The target is an ABM domain-containing protein from Lactobacillales, or possibly one domain of it: MIIVNAKFYIKEDKKSQFLKEIEGLISASKKDEGCLEYSLYESTDNQLEFVMIENWESQEAIEKHNTNPLLLAFAKNLSTYSSKKPVLQIAETK

The starting binder is a nanobody: QVQLVETGGGLVQPGGSLRLSCTASGFTYGGRYMYWVRQAPGKGLEWLSGIYGATGKTSYARSVKGRFTISRDNAKNTLYLQMNSLQPDDTAVYFCVKKDTFPLLQETREYWGQGTQVTVSS

Predicted complex (target, then binder):
Amino acid sequence: MIIVNAKFYIKEDKKSQFLKEIEGLISASKKDEGCLEYSLYESTDNQLEFVMIENWESQEAIEKHNTNPLLLAFAKNLSTYSSKKPVLQIAETK
Amino acid sequence: QVQLVETGGGLVQPGGSLRLSCTASGFTYGGRYMYWVRQAPGKGLEWLSGIYGATGKTSYARSVKGRFTISRDNAKNTLYLQMNSLQPDDTAVYFCVKKDTFPLLQETREYWGQGTQVTVSS
């Protein structure tokens, strides 16, 4: 199993738009083949910081997800919502 | 750390065949595109063929279409180039390249093998 944490840092005046746009991505990603988990969490210490926790069955599932049109569209717009670049952390379970 | 190792080069007569292999280690979990390029003596790099990891879609340069076949074995993490009907002007160093894409980071990372020599001579 592969774990992906995507950390987002959002501009205050873009938070509502970000949450609206990412809702569609979450719904589509949960339907992608090999998706085991795809959930967004907000930091209790900073309401402008988020993590997407993703669990994938395989590398092939992640590669296929990386071609998802909703992910690609969201990624192109992400800089307009962000105060700094996202951070991506990837690990494989034993 | 990603490492690519090419094998299968050598000396072959005109009209002959060779199969190149490229084994990747140290996977990054990004989107993958792998391809072959060559450099003939005194010439620049020539792209030959590529394969997309997610779709398995292949493409070929006009100079090699119909003679060369790209394929991959995901279980062995190995890329292949089957080269048929080789001619003296196919003589070059052949490189395997892995191109990883991370959409959310809007980043691309490229990894190159050391190359393998192919010599076609009568």

The site combines a helical stretch of the target, from Q59 to L78, with strands carrying I2, V4, F8, L88, I90 and E92, and the loop residues K85 and P86. Numbering runs sequentially along each chain, without an antibody scheme. At the start, the binder's CDR1 sets Y29 against the strands and pairs R32 with target E63, CDR2 rests A54 on the helical stretch, and CDR3 supplies the nonpolar P103, L104 and L105. All structures and binding effects here are computed, not measured.

Round 1 changes the binder's T to S at position 28, A to V at 54, F to Y at 102 and Q to G at 106. The set is predicted to diminish binding. A54 lies against target E63 and K64, where a branched valine might crowd, while the other three only graze the surface. The variant has no reliable pose to test that idea.

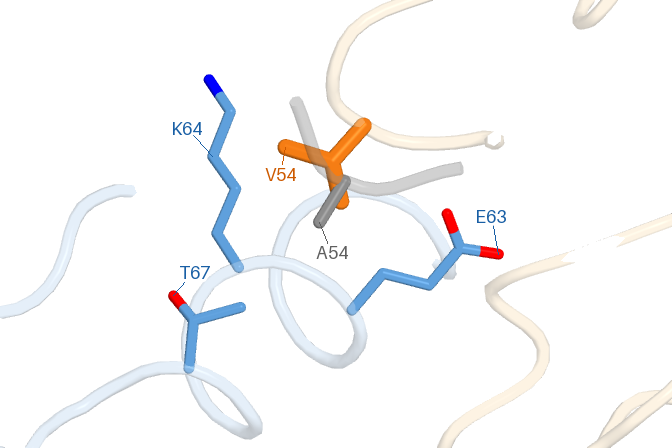
A to V at position 54 near target E63, K64 and T67, with the old side chain gray, the new one orange and target residues blue. Dashes in these pictures mark polar contacts in a single prediction; a bond that most other predictions lack is treated as absent in the text.

Round 2, again from the starting design, combines T to S at position 28 with P to W at 103, and is expected to hurt badly. The proline sits against target N66 and L72. Where the much larger indole goes is unclear, since the complex cannot be modelled with confidence.

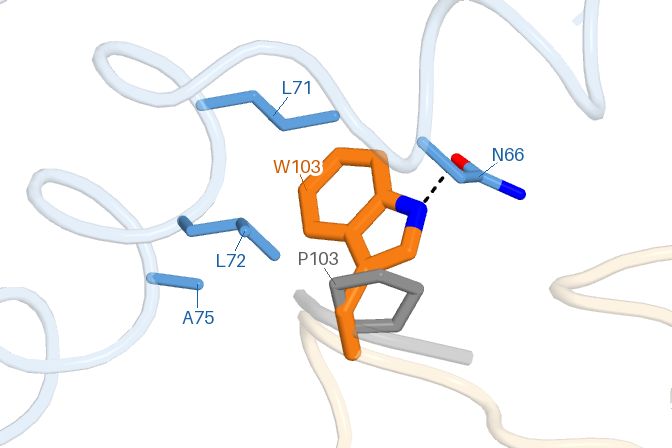
P to W at position 103, beside target N66, L71 and L72.

With Y to L at position 29 and G to E at 53, the round 3 variant is predicted to bind more weakly. Its placement is uncertain, but leucine cannot reproduce the tyrosine's hydrogen bond to target E92, and the new glutamate would bring negative charge close to target E63.

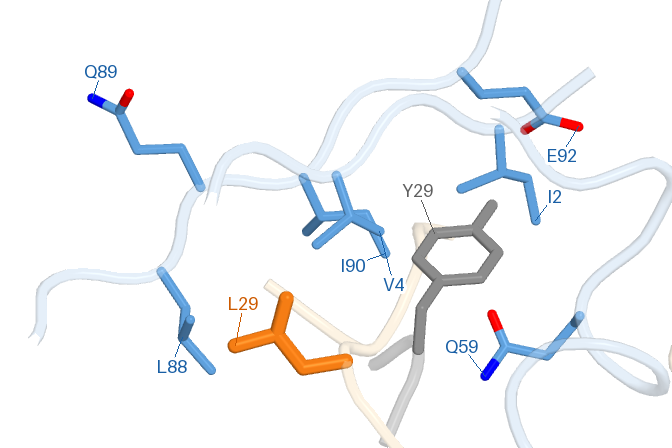
Y to L at position 29, among target I2, Q59, I90 and E92.

Round 4 brings F to Y at position 27, T to S at 28, Y to A at 29 and P to W at 103. Together they are predicted to boost binding, and this design becomes the parent for the next mutations. Where F27 had no lasting contact, Y27 takes over much of the old Y29 role, lying against target I2 and I90 and hydrogen bonding to E92. The small A29 meets target V4, and backbone hydrogen bonds link S28 to target Q59 and A29 to target N66, while G30 loses its bond to Q59.

In CDR3, W103 keeps the proline's partners and adds a hydrogen bond to the backbone of target N66, and F102 settles against target L88. The mutations at 28 and 103 are the same pair as in round 2, so their value appears to depend on the rearranged CDR1.

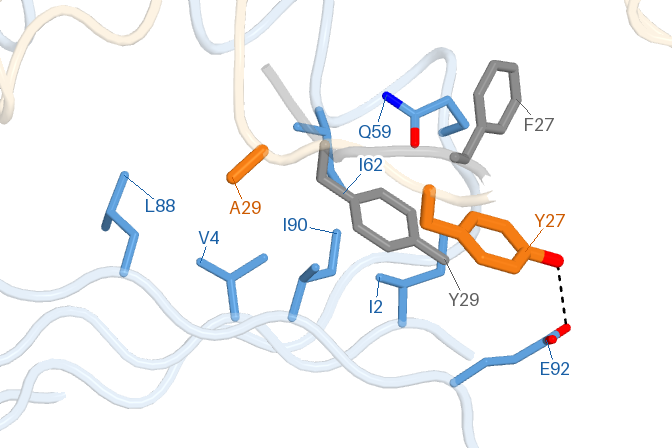
Y to A at position 29 and F to Y at 27 near target I2, V4, I90 and E92, with the old binder laid onto the new pose.

Round 5 tries Y to F at position 27 and R to Y at 32, which is predicted to diminish binding sharply. No trustworthy pose emerges. The mutations remove both the hydroxyl suited to bonding target E92 and the charge that pairs with target E63, and either could matter.

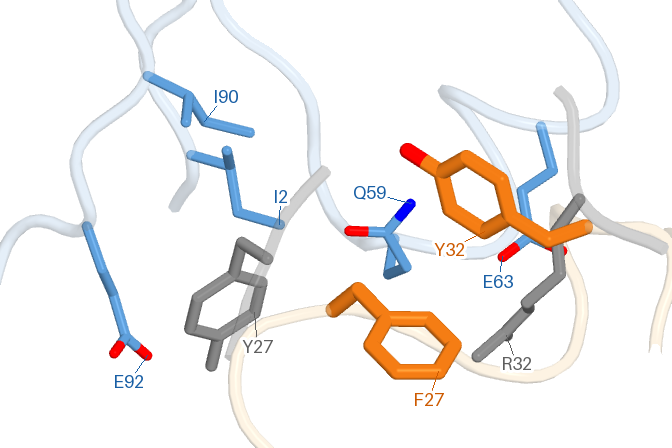
R to Y at position 32 and Y to F at 27 near target E63, I90 and E92, with the variant laid onto the parent's pose.

In round 6, Y to F at position 27 and W to P at 103 are expected to hurt. Proline still lies against target N66 and L72 and reaches L71, but it has no NH to donate a hydrogen bond. F27 comes away from the target and A29 loses target V4 and N66, which suggests that the CDR1 arrangement relies on one or both replaced residues.

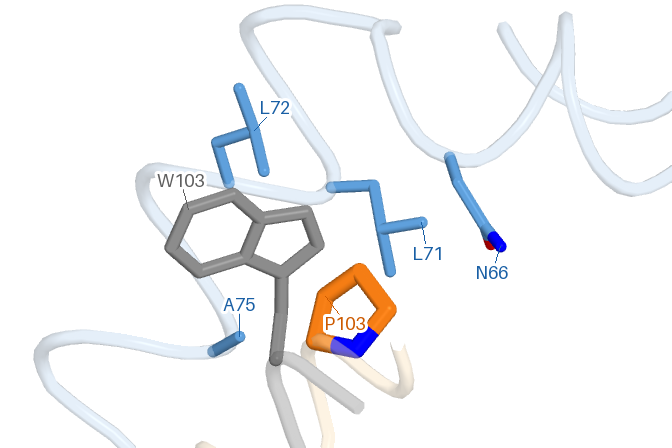
W to P at position 103, beside target N66, L71 and L72.

Round 7 introduces R to S at position 32 and K to R at 99. The variant is predicted to bind more tightly and becomes the parent. S32 stays against target E63 without the salt bridge, which the binder's framework residue R72 now supplies. A smaller residue at 32 may make room for that exchange. Neither residue at 99 holds a contact with the target, though an indirect contribution is possible.

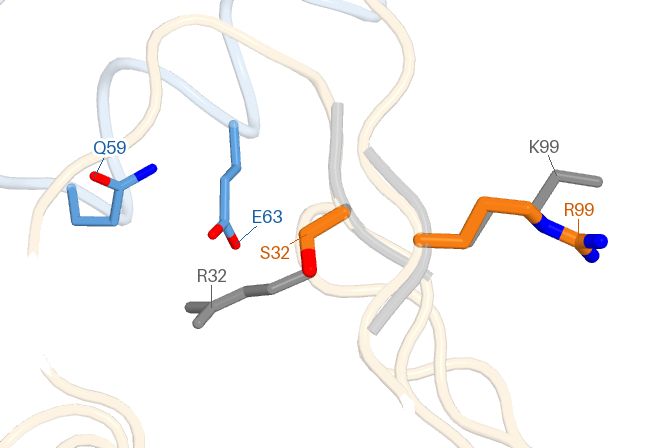
R to S at position 32 and K to R at 99, with target Q59 and E63.

Round 8 changes G to N at position 30, G to D at 31, S to F at 32 and L to Y at 105, and is expected to hurt greatly. The nanobody adopts a different pose, with none of the three CDR1 positions keeping a stable contact. Y105 merely brushes target A75, L78 and P86, whereas leucine nestled against P86 and L88. The added bulk may not fit the parent's orientation.

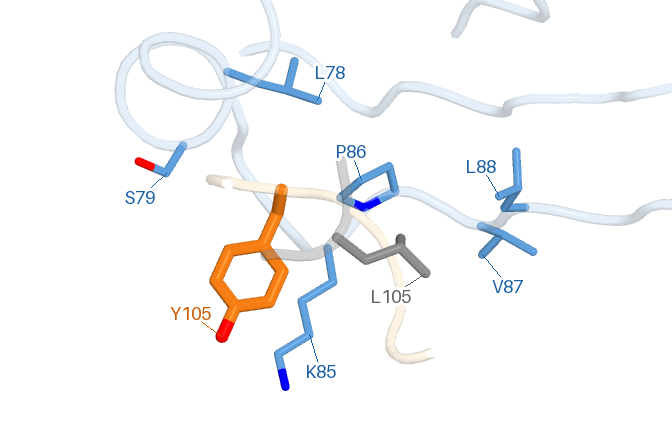
L to Y at position 105, near target L78, P86 and L88.

S to T at position 28 and S to Y at 32 make up round 9, and the result is predicted to bind far more weakly. T28 retains the backbone bond to target Q59, and Y32 still touches target E63, so the contacts do not explain the drop.

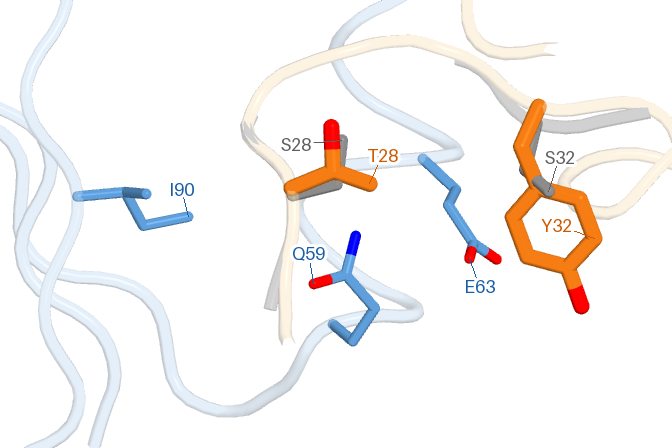
S to T at position 28 and S to Y at 32, with target Q59, E63 and I90.

Round 10 restores two starting residues, A to Y at position 29 and W to P at 103, and is predicted to diminish binding substantially. Y29 reclaims target I2, I90 and E92, and Y27 loses all three, as though the patch has room for only one tyrosine. The hydrogen bonds from binder positions 29 and 103 to target N66 also disappear.

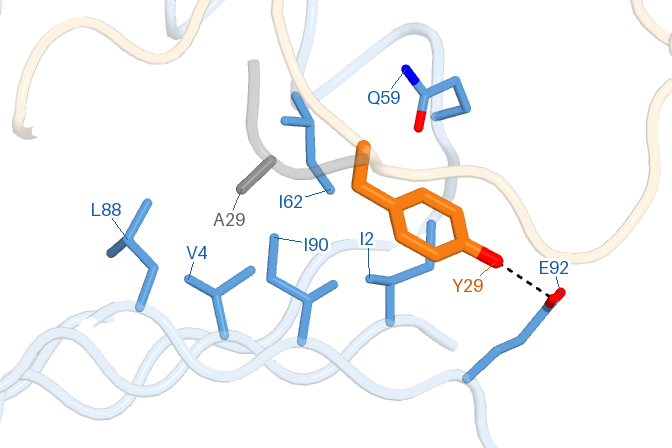
A to Y at position 29, among target I2, V4, I90 and E92.

Round 11 pairs Y to F at position 27 with A to Y at 29, a combination expected to hurt severely. F27 stays against target I90 and E92 without the hydrogen bond, and Y29 lies on target L88 instead of V4 and N66. The binder's F102 loses L88, perhaps displaced by the new ring.

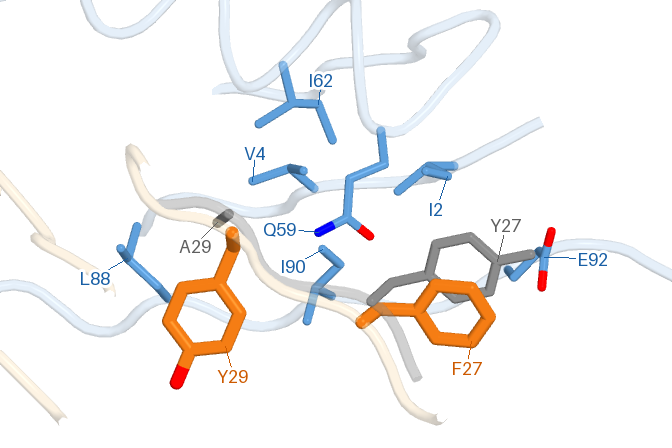
A to Y at position 29 and Y to F at 27, near target V4, L88, I90 and E92.

After Y to K at position 27 and S to K at 32, the round 12 design is predicted to bind much more weakly. Lysines might seem suited to target E92 and E63, yet no dependable pose results. One possible reason is that a flexible, charged chain replaces an aromatic ring poorly on target I2 and I90.

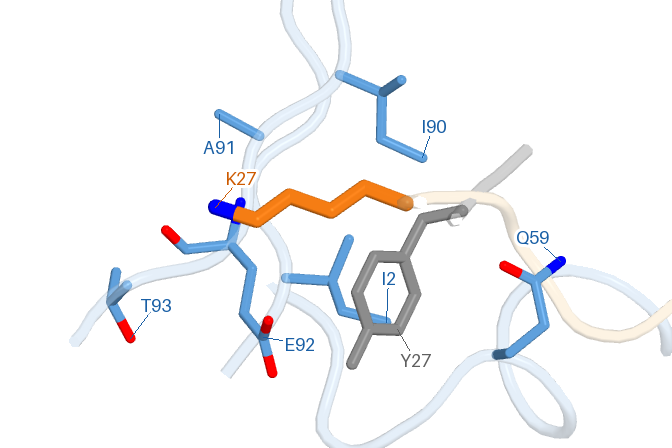
Y to K at position 27 near target I2, I90 and E92, with the variant laid onto the parent's pose.

Round 13 makes G to A at position 53 and E to L at 107. Predicted binding is essentially unchanged, and the parent stays. Alanine makes fuller contact with target E63 as S32 loses its own, and leucine gives up the salt bridge to target K85. These effects may cancel, or each may be small.

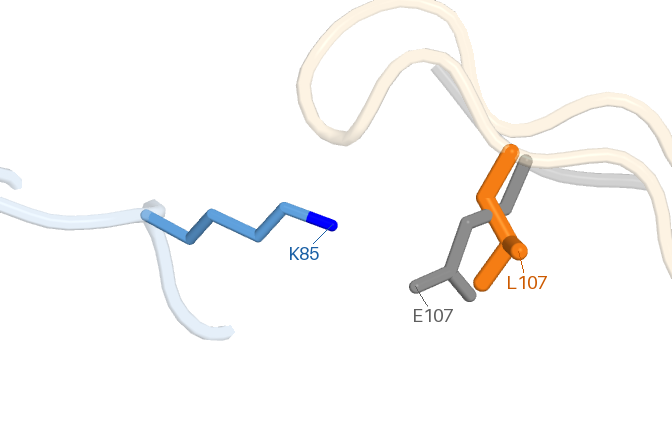
E to L at position 107, with target K85.

In round 14, G to S at position 31 and S to Y at 32 are predicted to diminish binding markedly. S31 sits more fully against target N66 and Y32 keeps target E63, but binder A54 loses target K64, and binder N74 loses a hydrogen bond to target E60. Tyrosine at 32 is shared with rounds 5 and 9, which makes it a suspect, although it is never tested alone.

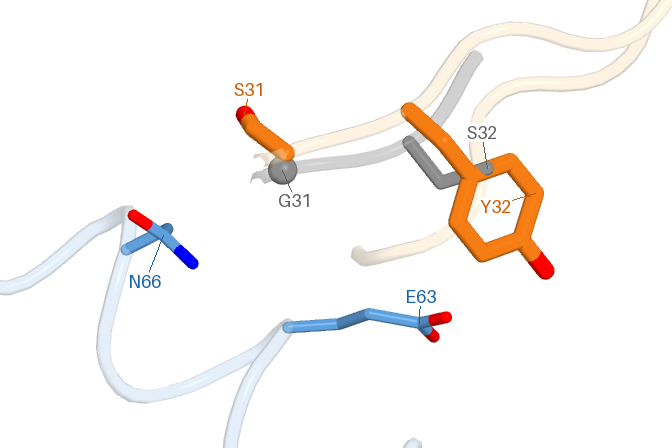
S to Y at position 32 and G to S at 31, beside target E63 and N66.

Round 15 combines Y to E at position 27, G to L at 53, L to I at 104 and L to N at 105. It is expected to hurt a great deal. The variant cannot be placed reliably, but E27 would face the like charge of target E92, and N105 would put a polar amide on target P86 and L88. Isoleucine might also fit less well where L104 sits among target F8, L71, F74, A75 and L78.

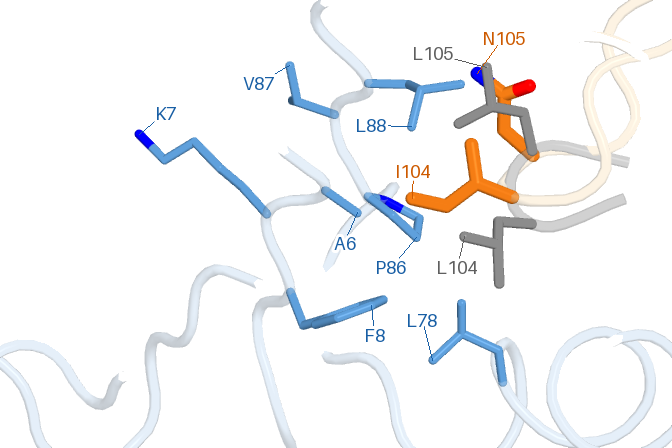
L to I at position 104 and L to N at 105, near target F8, L78, P86 and L88.

Round 16 repeats Y to F at position 27 and W to P at 103, now on the round 7 parent, and the variant is predicted to bind far more weakly. As in round 6, F27 disengages, the indole's hydrogen bond goes, and A29 loses target V4 and N66. Here the pose also shifts and S28 loses target Q59. A new backbone bond from binder T101 to target N66 apparently cannot compensate.

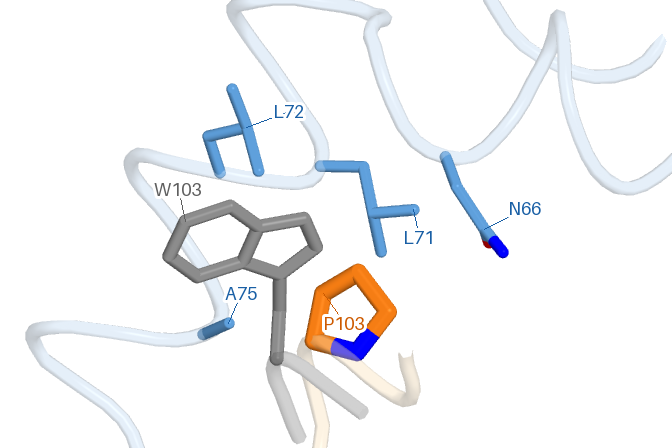
W to P at position 103, with target N66, L71, L72 and A75.

F to W at position 102 and L to I at 105, in round 17, are predicted to diminish binding steeply. Both parent residues lean on target L88, and L105 also on P86. The replacements remain hydrophobic, so shape may matter here, though there is no credible pose to confirm it.

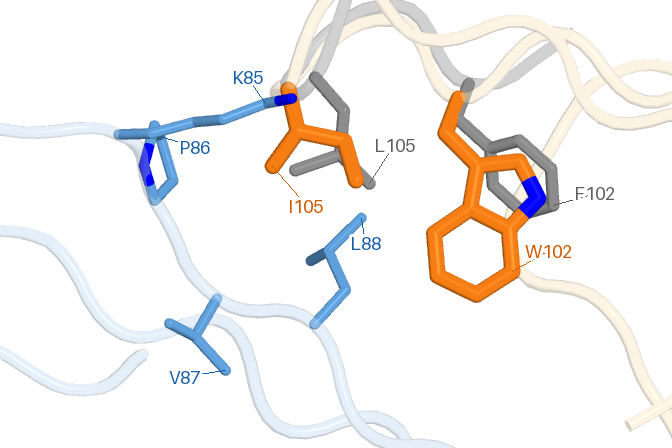
L to I at position 105 and F to W at 102, near target P86 and L88.

Round 18 changes Y to F at position 27, S to T at 28, G to N at 31 and A to P at 54, and is expected to hurt considerably. The binding geometry is unresolved. Losing the hydroxyl near target E92 is one plausible cost, and proline could distort CDR2 where alanine meets target K64.

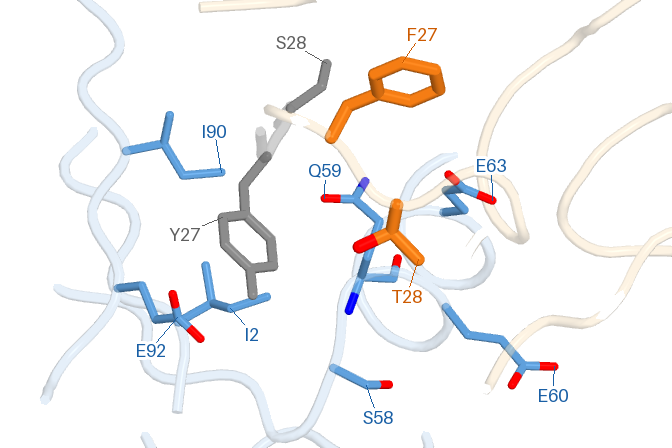
Y to F at position 27 and S to T at 28 near target I2, Q59, I90 and E92, with the variant laid onto the parent's pose.

Round 19 makes G to A at position 31 and G to I at 53. The pair is predicted to boost binding and is kept. Where the glycines only skimmed the target, A31 now rests on N66 and I53 on E63. Binder G30 gains a backbone hydrogen bond to target N66, and S32 trades simple packing for backbone and side-chain hydrogen bonds to target E63. The R72 salt bridge and A54's contact with target K64 are lost. The new side chains may fill gaps and steady the loops, but their contributions cannot be separated.

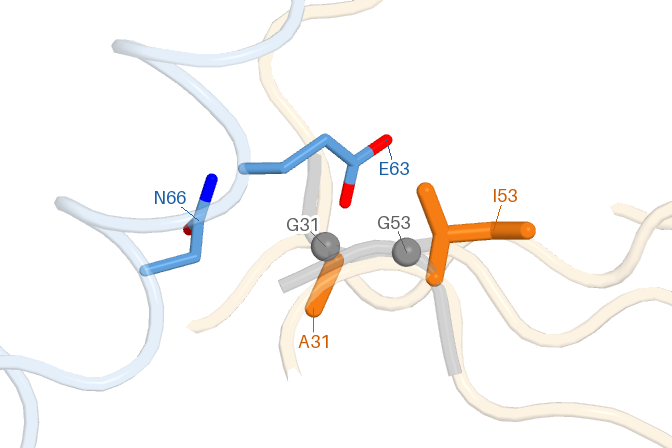
G to A at position 31 and G to I at 53, beside target E63 and N66.

The round 19 design, which also carries the mutations of rounds 4 and 7, is the best overall. Its interface is confidently modelled, and it is predicted to bind far more tightly than the start: QVQLVETGGGLVQPGGSLRLSCTASGYSAGASYMYWVRQAPGKGLEWLSGIYIATGKTSYARSVKGRFTISRDNAKNTLYLQMNSLQPDDTAVYFCVKRDTFWLLQETREYWGQGTQVTVSS

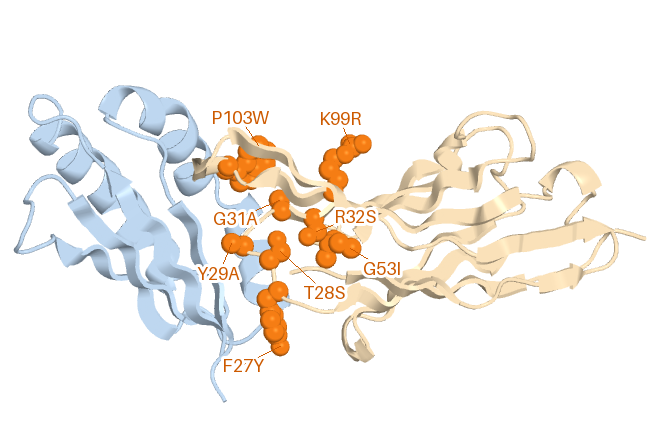
The final complex, with the target pale blue, the binder pale orange and side chains that differ from the start as orange spheres.

The predictions favor a CDR1 with tyrosine at 27, covering target I2 and I90 and bonding to E92, followed by small residues from 28 to 32 that allow backbone hydrogen bonds to target Q59, N66 and E63. Target E63 is well served by serine at binder position 32 and nonpolar contact from I53 and A54, with no salt bridge apparently required. In CDR3, they favor tryptophan at 103 against target N66 and L72, provided CDR1 is arranged this way, along with leucine at 104 in the hydrophobic pocket by target F8 and F74, and F102 and L105 over target L88. Binder E107 pairs with target K85 but may be dispensable.

Because mutations always come in groups, the cautions are inferences. The predictions argue against replacing Y27, returning tyrosine to 29, putting an aromatic residue or lysine at 32, and reshaping the hydrophobic side chains from 102 to 105.